# Fitting an antibody Fv to a Moraxella isomerase

The starting design is an antibody Fv set against helices and loops of 5-carboxymethyl-2-hydroxymuconate isomerase from Moraxella. All structures and binding effects described here are computed predictions, not measurements.

Target sequence: MPQVIIELAPSVKASEQAVLTAVNQALDDSGVFRLSDIKSRLYRPEFCLVGDGTMPQGFVYVKVAIMAGRSDEIKANLAECVMTALKNLLSADNPDIQYGVEVVDLAGYLKG

Starting design: VH: QVQLQQSGAELVRPGTSVKISCKASGYEFPDYRYGWVKQRPGHGLEWIGDIIPMDDYINYNEKFKGKATLTADTSSSTAYMQLSSLTSEDSAVYFCATSYKLGKYWGQGTTLTVSS VL: DIQMTQSSSSFSVSLGDRTTITCKASEDIIGFIAWFQQKPGNAPRLLISGAPQLSTGVPSRFSGSGSGKDYTLSITSLQTEDVATYYCQQRLGDPRTFGGGTKLEIK

This is the structural model for those sequences.
């Protein structure tokens, strides 16, 4: 049951819906989930700072939290799928942004 | 090498059942989705349903509920589809596909002929 | 069910030409689409999913585009091996549904 948080720096040129679709499509294409089980949300923080402000300030961060029990190989593949989708979508309009994708196990998770 | 190998062609009578197998090799079988697709001339491709062996969840196209039953055997890395109460409308080629590697891998197809 | 419509059932095209195949969804599928190629006697082959990611081994002359309800598959510089039937599939709704197919033939 993937819970997905996307943080998109204010300066990144992107449609929020396009980013959400690309991430969910990549996770569905990984084949280990059903699309209907993927819950994604995107935030554009009002204020961000990279380092001391003198370097490029654009970034995207995606955290994918999944039920425990998947192998490290599966988690690495999930991160790669999301990373590839983000770069394909964003790199042309955003040549200087940084990308981060993290896949973690949910801890103490109860589904209702 | 990644492969999905389906069971061979079936010739069966109306009213019987058939079980088509789809054996996976070359990757972590239970983590991925196994989908089934029906193809008849004039009807295109129809998605029947899918199963993720690691989960307890099986998703059916409503059109095929009661007709198709999807199962999986992790010990043999094999997905199965049973078709029941067969009629001539069930005569088709049936494909299995895995979601592994973006759904790149499909079985070779199983031709089912339902004839009196 | 989300209906997928491929308005042309067949095209005749010349080698080296650019061709496009269109697919219309009955409702907005927000980019959850895939394109398949199928040759007689073979299983369908995935060409493109979603934000146009080519499947491994698919030539770069294939591309996908579109949004909302309207999607296209483009083939530039058509080759003889591209003679096939092409299907779109929506992956947003249950059941997943395919278009009726578009057959490409060589003039």
């Amino acid at each position: 049951m993937p819970q997905v948080i996307i943080e998109l720096a204010p300066s990144v040129k992107a449609s929020e819906q396009a980013v959400l679709t690309a991430v969910n499509q990549a996770l569905d294409d990984s084949g280990v989930f059903r699309l209907s089980d993927i819950k994604s949300r995107l935030y554009r923080p009002e204020f961000c700072l990279v380092g001391d402000g003198t370097m490029p300030q654009g970034f995207v961060y995606v955290k994918v939290a999944i039920m425990a029990g998947r192998s490290d190989e599966i988690k690495a593949n999930l991160a790669e799928c999301v990373m590839t989708a983000l770069k394909n979508l964003l790199s042309a309009d955003n040549p200087d942004i940084q990308y981060g994708v993290e896949v973690v196990d949910l801890a103490g998770y109860l589904k209702g | 090498q990644v492969q999905l190998q389906q069971s061979g062609a079936e010739l069966v009578r109306p009213g019987t059942s058939v079980k088509i197998s789809c054996k996976a090799s070359g990757y972590e079988f239970p983590d991925y989705r196994y989908g089934w697709v029906k193809q008849r001339p004039g009807h295109g491709l129809e998605w029947i349903g899918d199963i993720i062996p690691m989960d307890d969840y099986i998703n059916y196209n409503e059109k095929f509920k009661g007709k198709a039953t999807l199962t999986a055997d992790t010990s043999s890395s094999t997905a199965y589809m049973q078709l029941s109460s067969l009629t001539s409308e069930d005569s088709a080629v049936y494909f299995c596909a895995t979601s592994y590697k973006l759904g790149k891998y499909w079985g070779q197809g199983t031709t089912l002929t339902v004839s009196s | 069910d989300i209906q997928m419509t491929q308005s042309s059932s067949s095209f005749s095209v010349s080698l080296g030409d650019r061709t496009t195949i269109t697919c219309k969804a009955s409702e907005d599928i927000i980019g959850f689409i895939a394109w398949f190629q199928q040759k007689p006697g073979n299983a369908p082959r995935l060409l493109i999913s979603g934000a146009p990611q080519l499947s491994t081994g698919v030539p770069s002359r294939f591309s996908g585009s579109g949004s909302g309800k309207d999607y296209t598959l483009s083939i530039t510089s058509l080759q003889t091996e591209d003679v096939a039937t092409y299907y779109c599939q929506q992956r947003l709704g249950d059941p997943r549904t395919f278009g009726g197919g578009t057959k490409l033939e060589i003039k």

Numbering is sequential along each chain. The heavy chain covers the target loop from Gly31 to Arg34 and reaches Arg70 and Ile74. Light-chain Phe32 lies against the target helix around Gln25, while heavy-chain Arg33 and light-chain Arg91 and Arg96 form salt bridges with target Asp28 or Asp29.

## Around the target's Gly31–Arg34 loop

What do heavy-chain p.Ile58Lys and light-chain p.Leu92Lys do together? The original residues graze target Arg34 and Leu35, respectively. The pair is predicted to be neutral and is not kept. Neither lysine finds a steady partner, probably because both positions are peripheral.

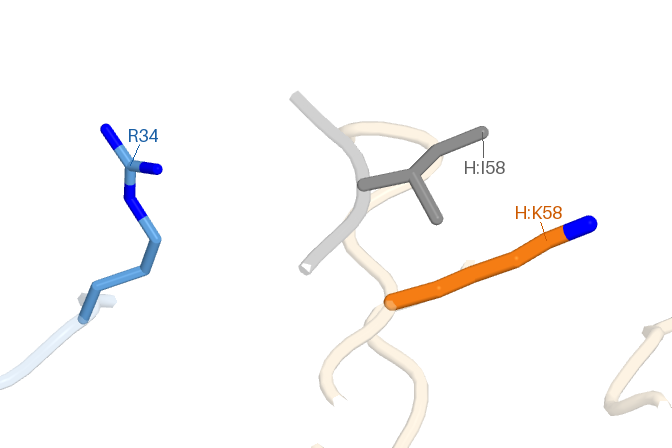
Heavy-chain p.Ile58Lys near target Arg34, with the old side chain gray, the new one orange and the target blue. The close-ups each come from a single predicted structure, whose polar contacts are dashed; the text goes by what most predictions agree on, which may be fewer bonds.

How do heavy-chain p.Arg33Pro and p.Met54Glu fare? Arg33 pairs with target Asp28 and hydrogen-bonds to the target backbone at Gly31 and Phe33; Met54 rests against target Arg70. The design ranks worse and is dropped. It cannot be placed reliably on the target, so its contacts are unknown. Proline's missing backbone NH could matter, but either mutation may be responsible.

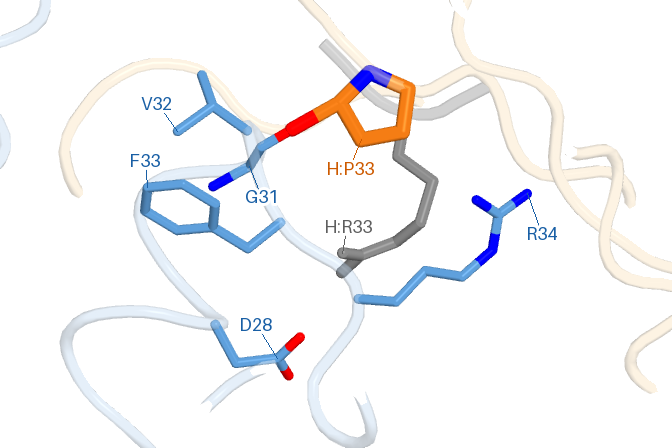
Heavy-chain p.Arg33Pro beside target Asp28 and Gly31 through Arg34.

What follows from heavy-chain p.Ile51Ala? This CDR-H2 isoleucine only brushes target Arg34. The result is a large predicted gain, making this the best design so far. Alanine has no steady target contact. Heavy-chain Glu28 gains packing against target Ile74, while some CDR-H2 contacts with target Arg34 and Arg70 disappear. These changes do not explain the gain.

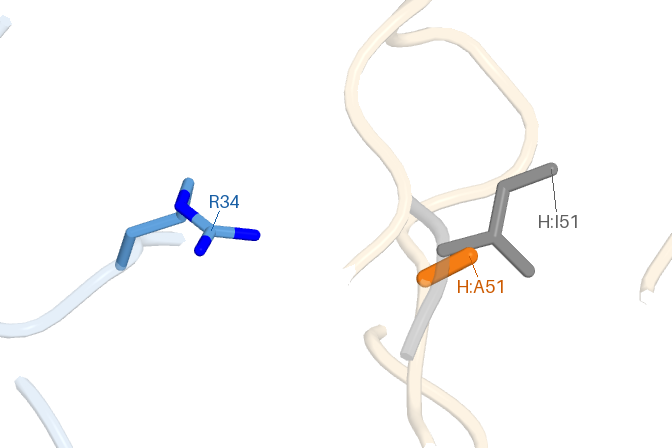
Heavy-chain p.Ile51Ala near target Arg34.

What does heavy-chain p.Ser99Arg do in CDR-H3? The serine touches target Gly31 and hydrogen-bonds to its backbone. The design ranks about the same, so serine stays. Arginine still touches Gly31 and bonds to the backbone of target Asp28, but heavy-chain Arg33 loses its own bond there, suggesting an even trade.

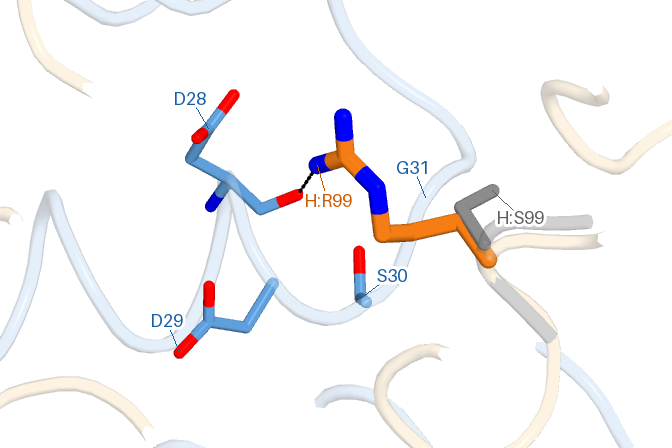
Heavy-chain p.Ser99Arg beside target Asp28 through Gly31.

What happens with heavy-chain p.Arg33Ile plus light-chain p.Arg91Gln? These arginines pair with target Asp28 and Asp29, respectively, and Arg33 also bonds to the target backbone. Predicted binding is stronger, and both mutations are carried forward. Ile33 keeps the backbone bond to target Gly31 and packs against Gly31 and Arg34; Gln91 hydrogen-bonds to target Gln25. Heavy-chain Asp50 and Asp55 gain salt bridges to target Arg34 and Arg70. The new contacts may outweigh the lost ones, though neither mutation can be credited alone.

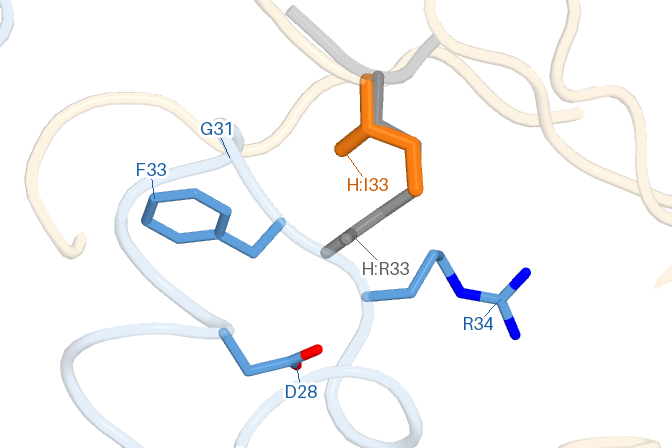
Heavy-chain p.Arg33Ile among target Asp28, Gly31, Phe33 and Arg34.

## The target's Thr21–Asp29 helix and nearby Leu35

How does heavy-chain p.Ser99Arg behave in this new setting? The serine now only skims target Asp28 through Gly31. The mutation is predicted to be deleterious and is discarded. Arginine forms a salt bridge and a hydrogen bond with target Asp28 and touches Asp29. Losses elsewhere, at target Arg34 and Arg70, may offset these contacts.

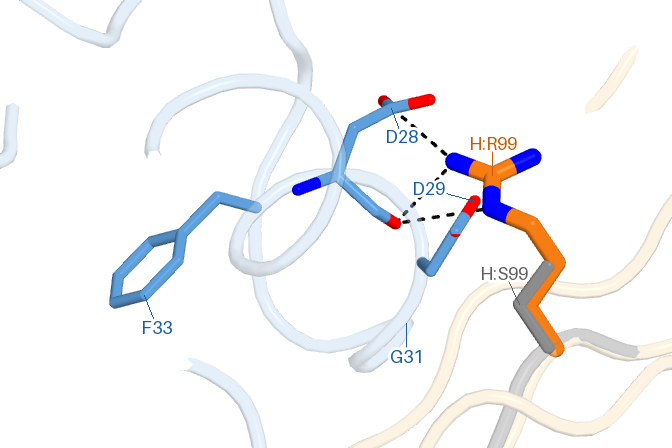
Heavy-chain p.Ser99Arg with target Asp28, Asp29, Gly31 and Phe33.

And heavy-chain p.Ser99Lys, replacing the same lightly engaged serine? It ranks level with the best design so far and is not adopted. Lysine also pairs with target Asp28 and touches Asp29, with the same losses elsewhere. The contacts therefore do not explain why it fares differently from arginine.

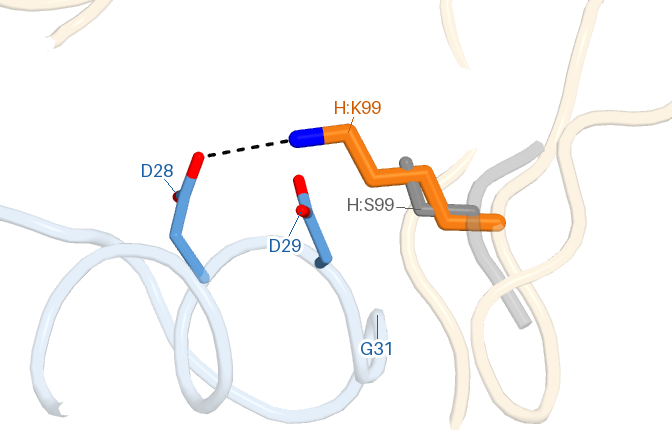
Heavy-chain p.Ser99Lys with target Asp28, Asp29 and Gly31.

What comes of heavy-chain p.Asn59Tyr with light-chain p.Phe32Glu? Asn59 contacts target Arg34, while Phe32 spans target Thr21, Asn24, Gln25 and Leu35. The design ranks far worse and is set aside. Tyr59 still meets Arg34, but Glu32 retains only the Leu35 contact. Lost aromatic packing and a negative charge near an acidic helix are plausible causes, although the mutations are not tested separately.

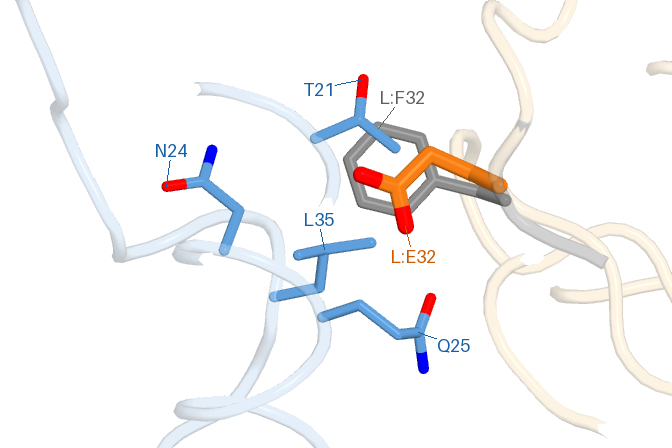
Light-chain p.Phe32Glu against target Thr21, Asn24, Gln25 and Leu35.

What does light-chain p.Leu92Ser do alone? This CDR-L3 leucine grazes target Leu35. Predicted binding is essentially unchanged, and leucine stays. Serine makes no lasting contact, and light-chain Asp94 loses its salt bridge to target Arg34, suggesting that neither interaction contributes much.

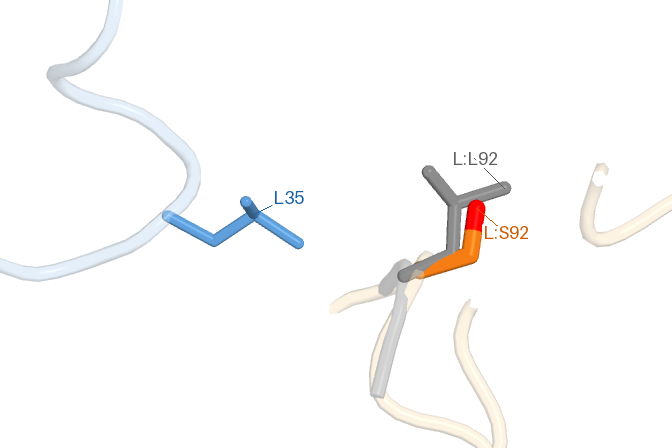
Light-chain p.Leu92Ser near target Leu35.

## The CDR1 loops and their neighbors

What is the effect of heavy-chain p.Asp31Ser with light-chain p.Arg96Gln? Asp31 pairs with target Arg70 and touches Ile74; Arg96 pairs with target Asp28 but sits near the like-charged target Arg34. The combination is predicted to be neutral and is not retained. Both salt bridges vanish, Ser31 only skims the surface, and Gln96 has no steady partner. Relief of charge repulsion may balance the losses.

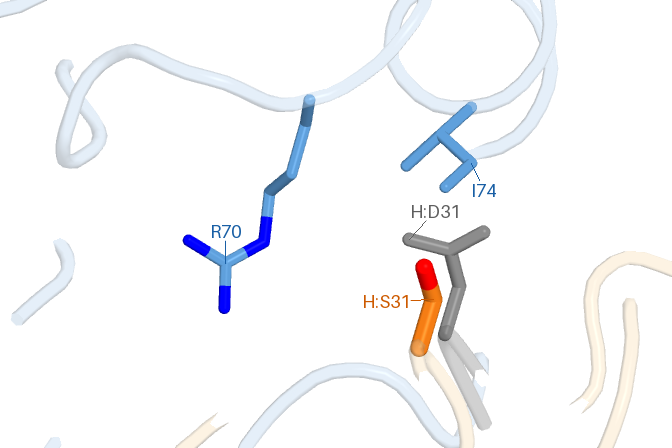
Heavy-chain p.Asp31Ser near target Arg70 and Ile74.

How about heavy-chain p.Asp31Tyr with light-chain p.Leu92Ser? Again, Asp31 engages target Arg70 and Ile74, and Leu92 brushes target Leu35. The design is more likely to bind, by the model, and becomes the best design so far. Tyr31 packs against both of aspartate's partners and hydrogen-bonds to the backbone of target Gly69; Ser92 makes no steady contact. Since p.Leu92Ser alone is neutral, tyrosine probably supplies the gain, its ring suiting isoleucine and the hydrocarbon stem of arginine.

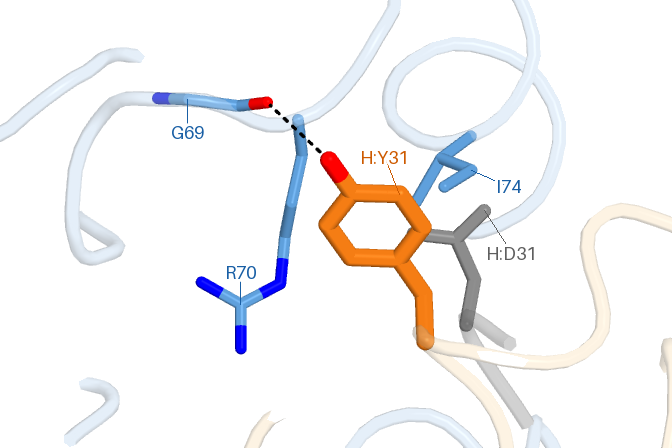
Heavy-chain p.Asp31Tyr with target Gly69, Arg70 and Ile74.

Where do heavy-chain p.Ile58Val and light-chain p.Phe32Lys lead? Ile58 grazes target Arg34, and Phe32 covers target Thr21, Asn24, Gln25 and Leu35. The predicted loss is large, and neither is kept. Val58 remains peripheral, Lys32 hydrogen-bonds to target Gln25 and pairs with Asp28, and the Fv shifts on the target. Designs with either charge at light-chain position 32 fare badly, which points toward the missing ring, though each carries a second mutation.

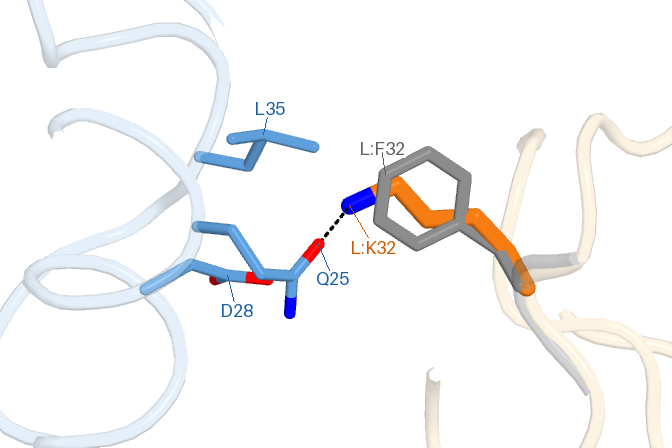
Light-chain p.Phe32Lys with target Gln25, Asp28 and Leu35, the old binder overlaid on the new pose.

## CDR-L2 and the heavy-chain loops

What does light-chain p.Gln53Leu change? The glutamine lightly touches target Thr84, Ala85 and Asn88. The design ranks better, and the mutation is carried forward. Leucine settles against target Asn88, so a nonpolar side chain seems to fit this helix surface more snugly.

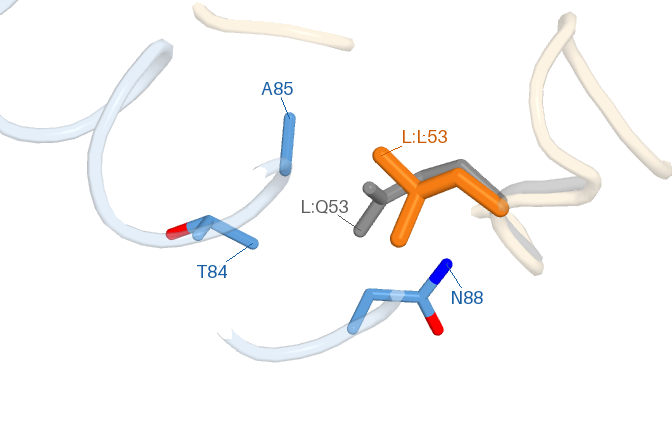
Light-chain p.Gln53Leu beside target Thr84, Ala85 and Asn88.

How do heavy-chain p.Tyr32His and p.Ser99Lys combine? Tyr32 lies across target Ser30, Gly31, Val32 and Ile74, while Ser99 contacts target Asp29. Predicted binding is weaker, and both are dropped. His32 reaches only target Val32, Lys99 adds bonds to target Asp28, and heavy-chain Lys101 loses its backbone bond to target Ser30. The smaller ring is the likelier cause, as Lys99 alone is neutral, albeit in an earlier design.

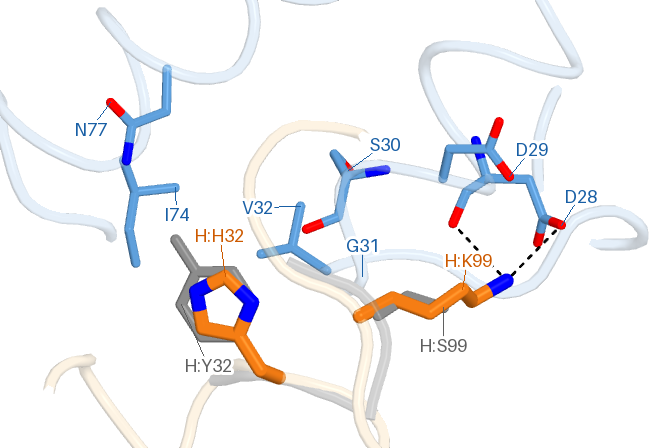
Heavy-chain p.Tyr32His and p.Ser99Lys with target Asp28 through Val32, Ile74 and Asn77.

What results from heavy-chain p.Ile58Thr and p.Gly103Asn? The original residues just reach target Arg34 and Asp29, respectively. The design ranks about the same and is not adopted. Both replacements keep those faint contacts, probably too marginal to matter.

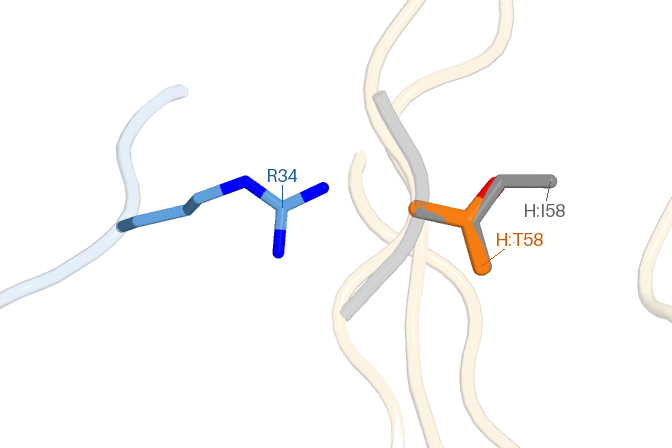
Heavy-chain p.Ile58Thr near target Arg34.

What about light-chain p.Pro52Ser? The proline's backbone hydrogen-bonds to target Asn88. The mutation is predicted to be neutral, so proline remains. Serine bonds to the same asparagine, apparently a like-for-like exchange.

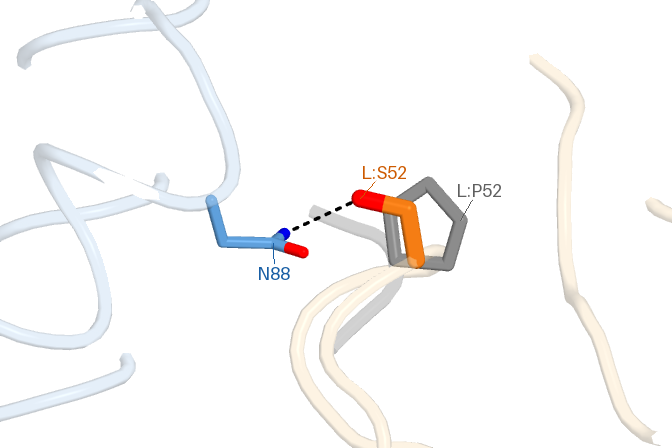
Light-chain p.Pro52Ser beside target Asn88.

How does the interface take light-chain p.Gly50His and p.Arg96Tyr? Gly50 grazes target Gln25, and Arg96 pairs with target Asp28. Predicted binding is far weaker, and the pair is discarded. His50 touches target Gln25 and hydrogen-bonds to Asp28, while Tyr96 only brushes target Leu35. Heavy-chain Lys101 loses its bonds to target Ser30 and Glu80, and light-chain Ile30 its bond to target Thr21. Added bulk may disturb the fit, but the two effects cannot be separated.

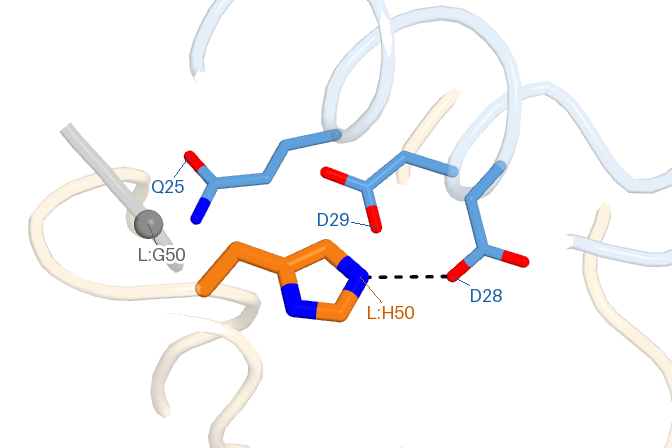
Light-chain p.Gly50His with target Gln25, Asp28 and Asp29.

## The whole interface

The overall best design ranks far better than the start and has a confidently predicted interface. It carries heavy-chain p.Asp31Tyr, p.Arg33Ile and p.Ile51Ala, with light-chain p.Gln53Leu, p.Arg91Gln and p.Leu92Ser.

Final design: VH: QVQLQQSGAELVRPGTSVKISCKASGYEFPYYIYGWVKQRPGHGLEWIGDAIPMDDYINYNEKFKGKATLTADTSSSTAYMQLSSLTSEDSAVYFCATSYKLGKYWGQGTTLTVSS VL: DIQMTQSSSSFSVSLGDRTTITCKASEDIIGFIAWFQQKPGNAPRLLISGAPLLSTGVPSRFSGSGSGKDYTLSITSLQTEDVATYYCQQQSGDPRTFGGGTKLEIK

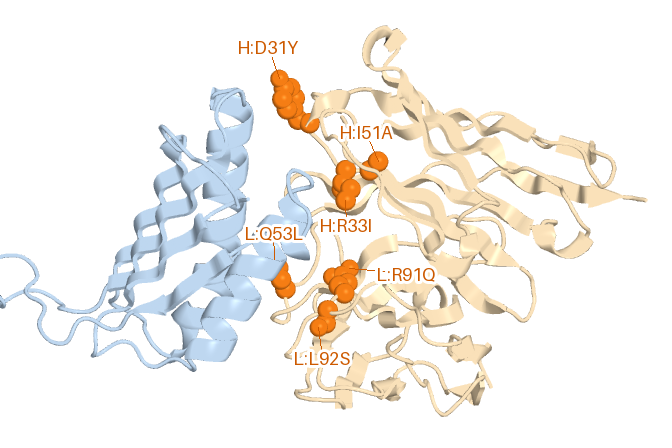
The final complex, with the target pale blue, the binder pale orange and side chains that differ from the start as orange spheres.

For this target, the predictions favor large aromatic side chains at heavy-chain positions 31 and 32, around target Ile74, and at light-chain position 32, against the target's Gln25 helix. They also favor a small alanine at heavy-chain 51, a nonpolar leucine at light-chain 53, and uncharged heavy-chain Ile33 together with light-chain Gln91. Backbone hydrogen bonds to target Asp29 through Gly31 and salt bridges to target Asp28, Arg34 and Glu80 complete the modelled interface.

The predictions argue against designs with a charge at light-chain 32, a smaller ring at heavy-chain 32, heavy-chain Pro33 with Glu54, or light-chain His50 with Tyr96. Adding a salt bridge to target Asp28 brings no predicted gain in any design tried, so preserving the aromatic packing appears to be the higher priority.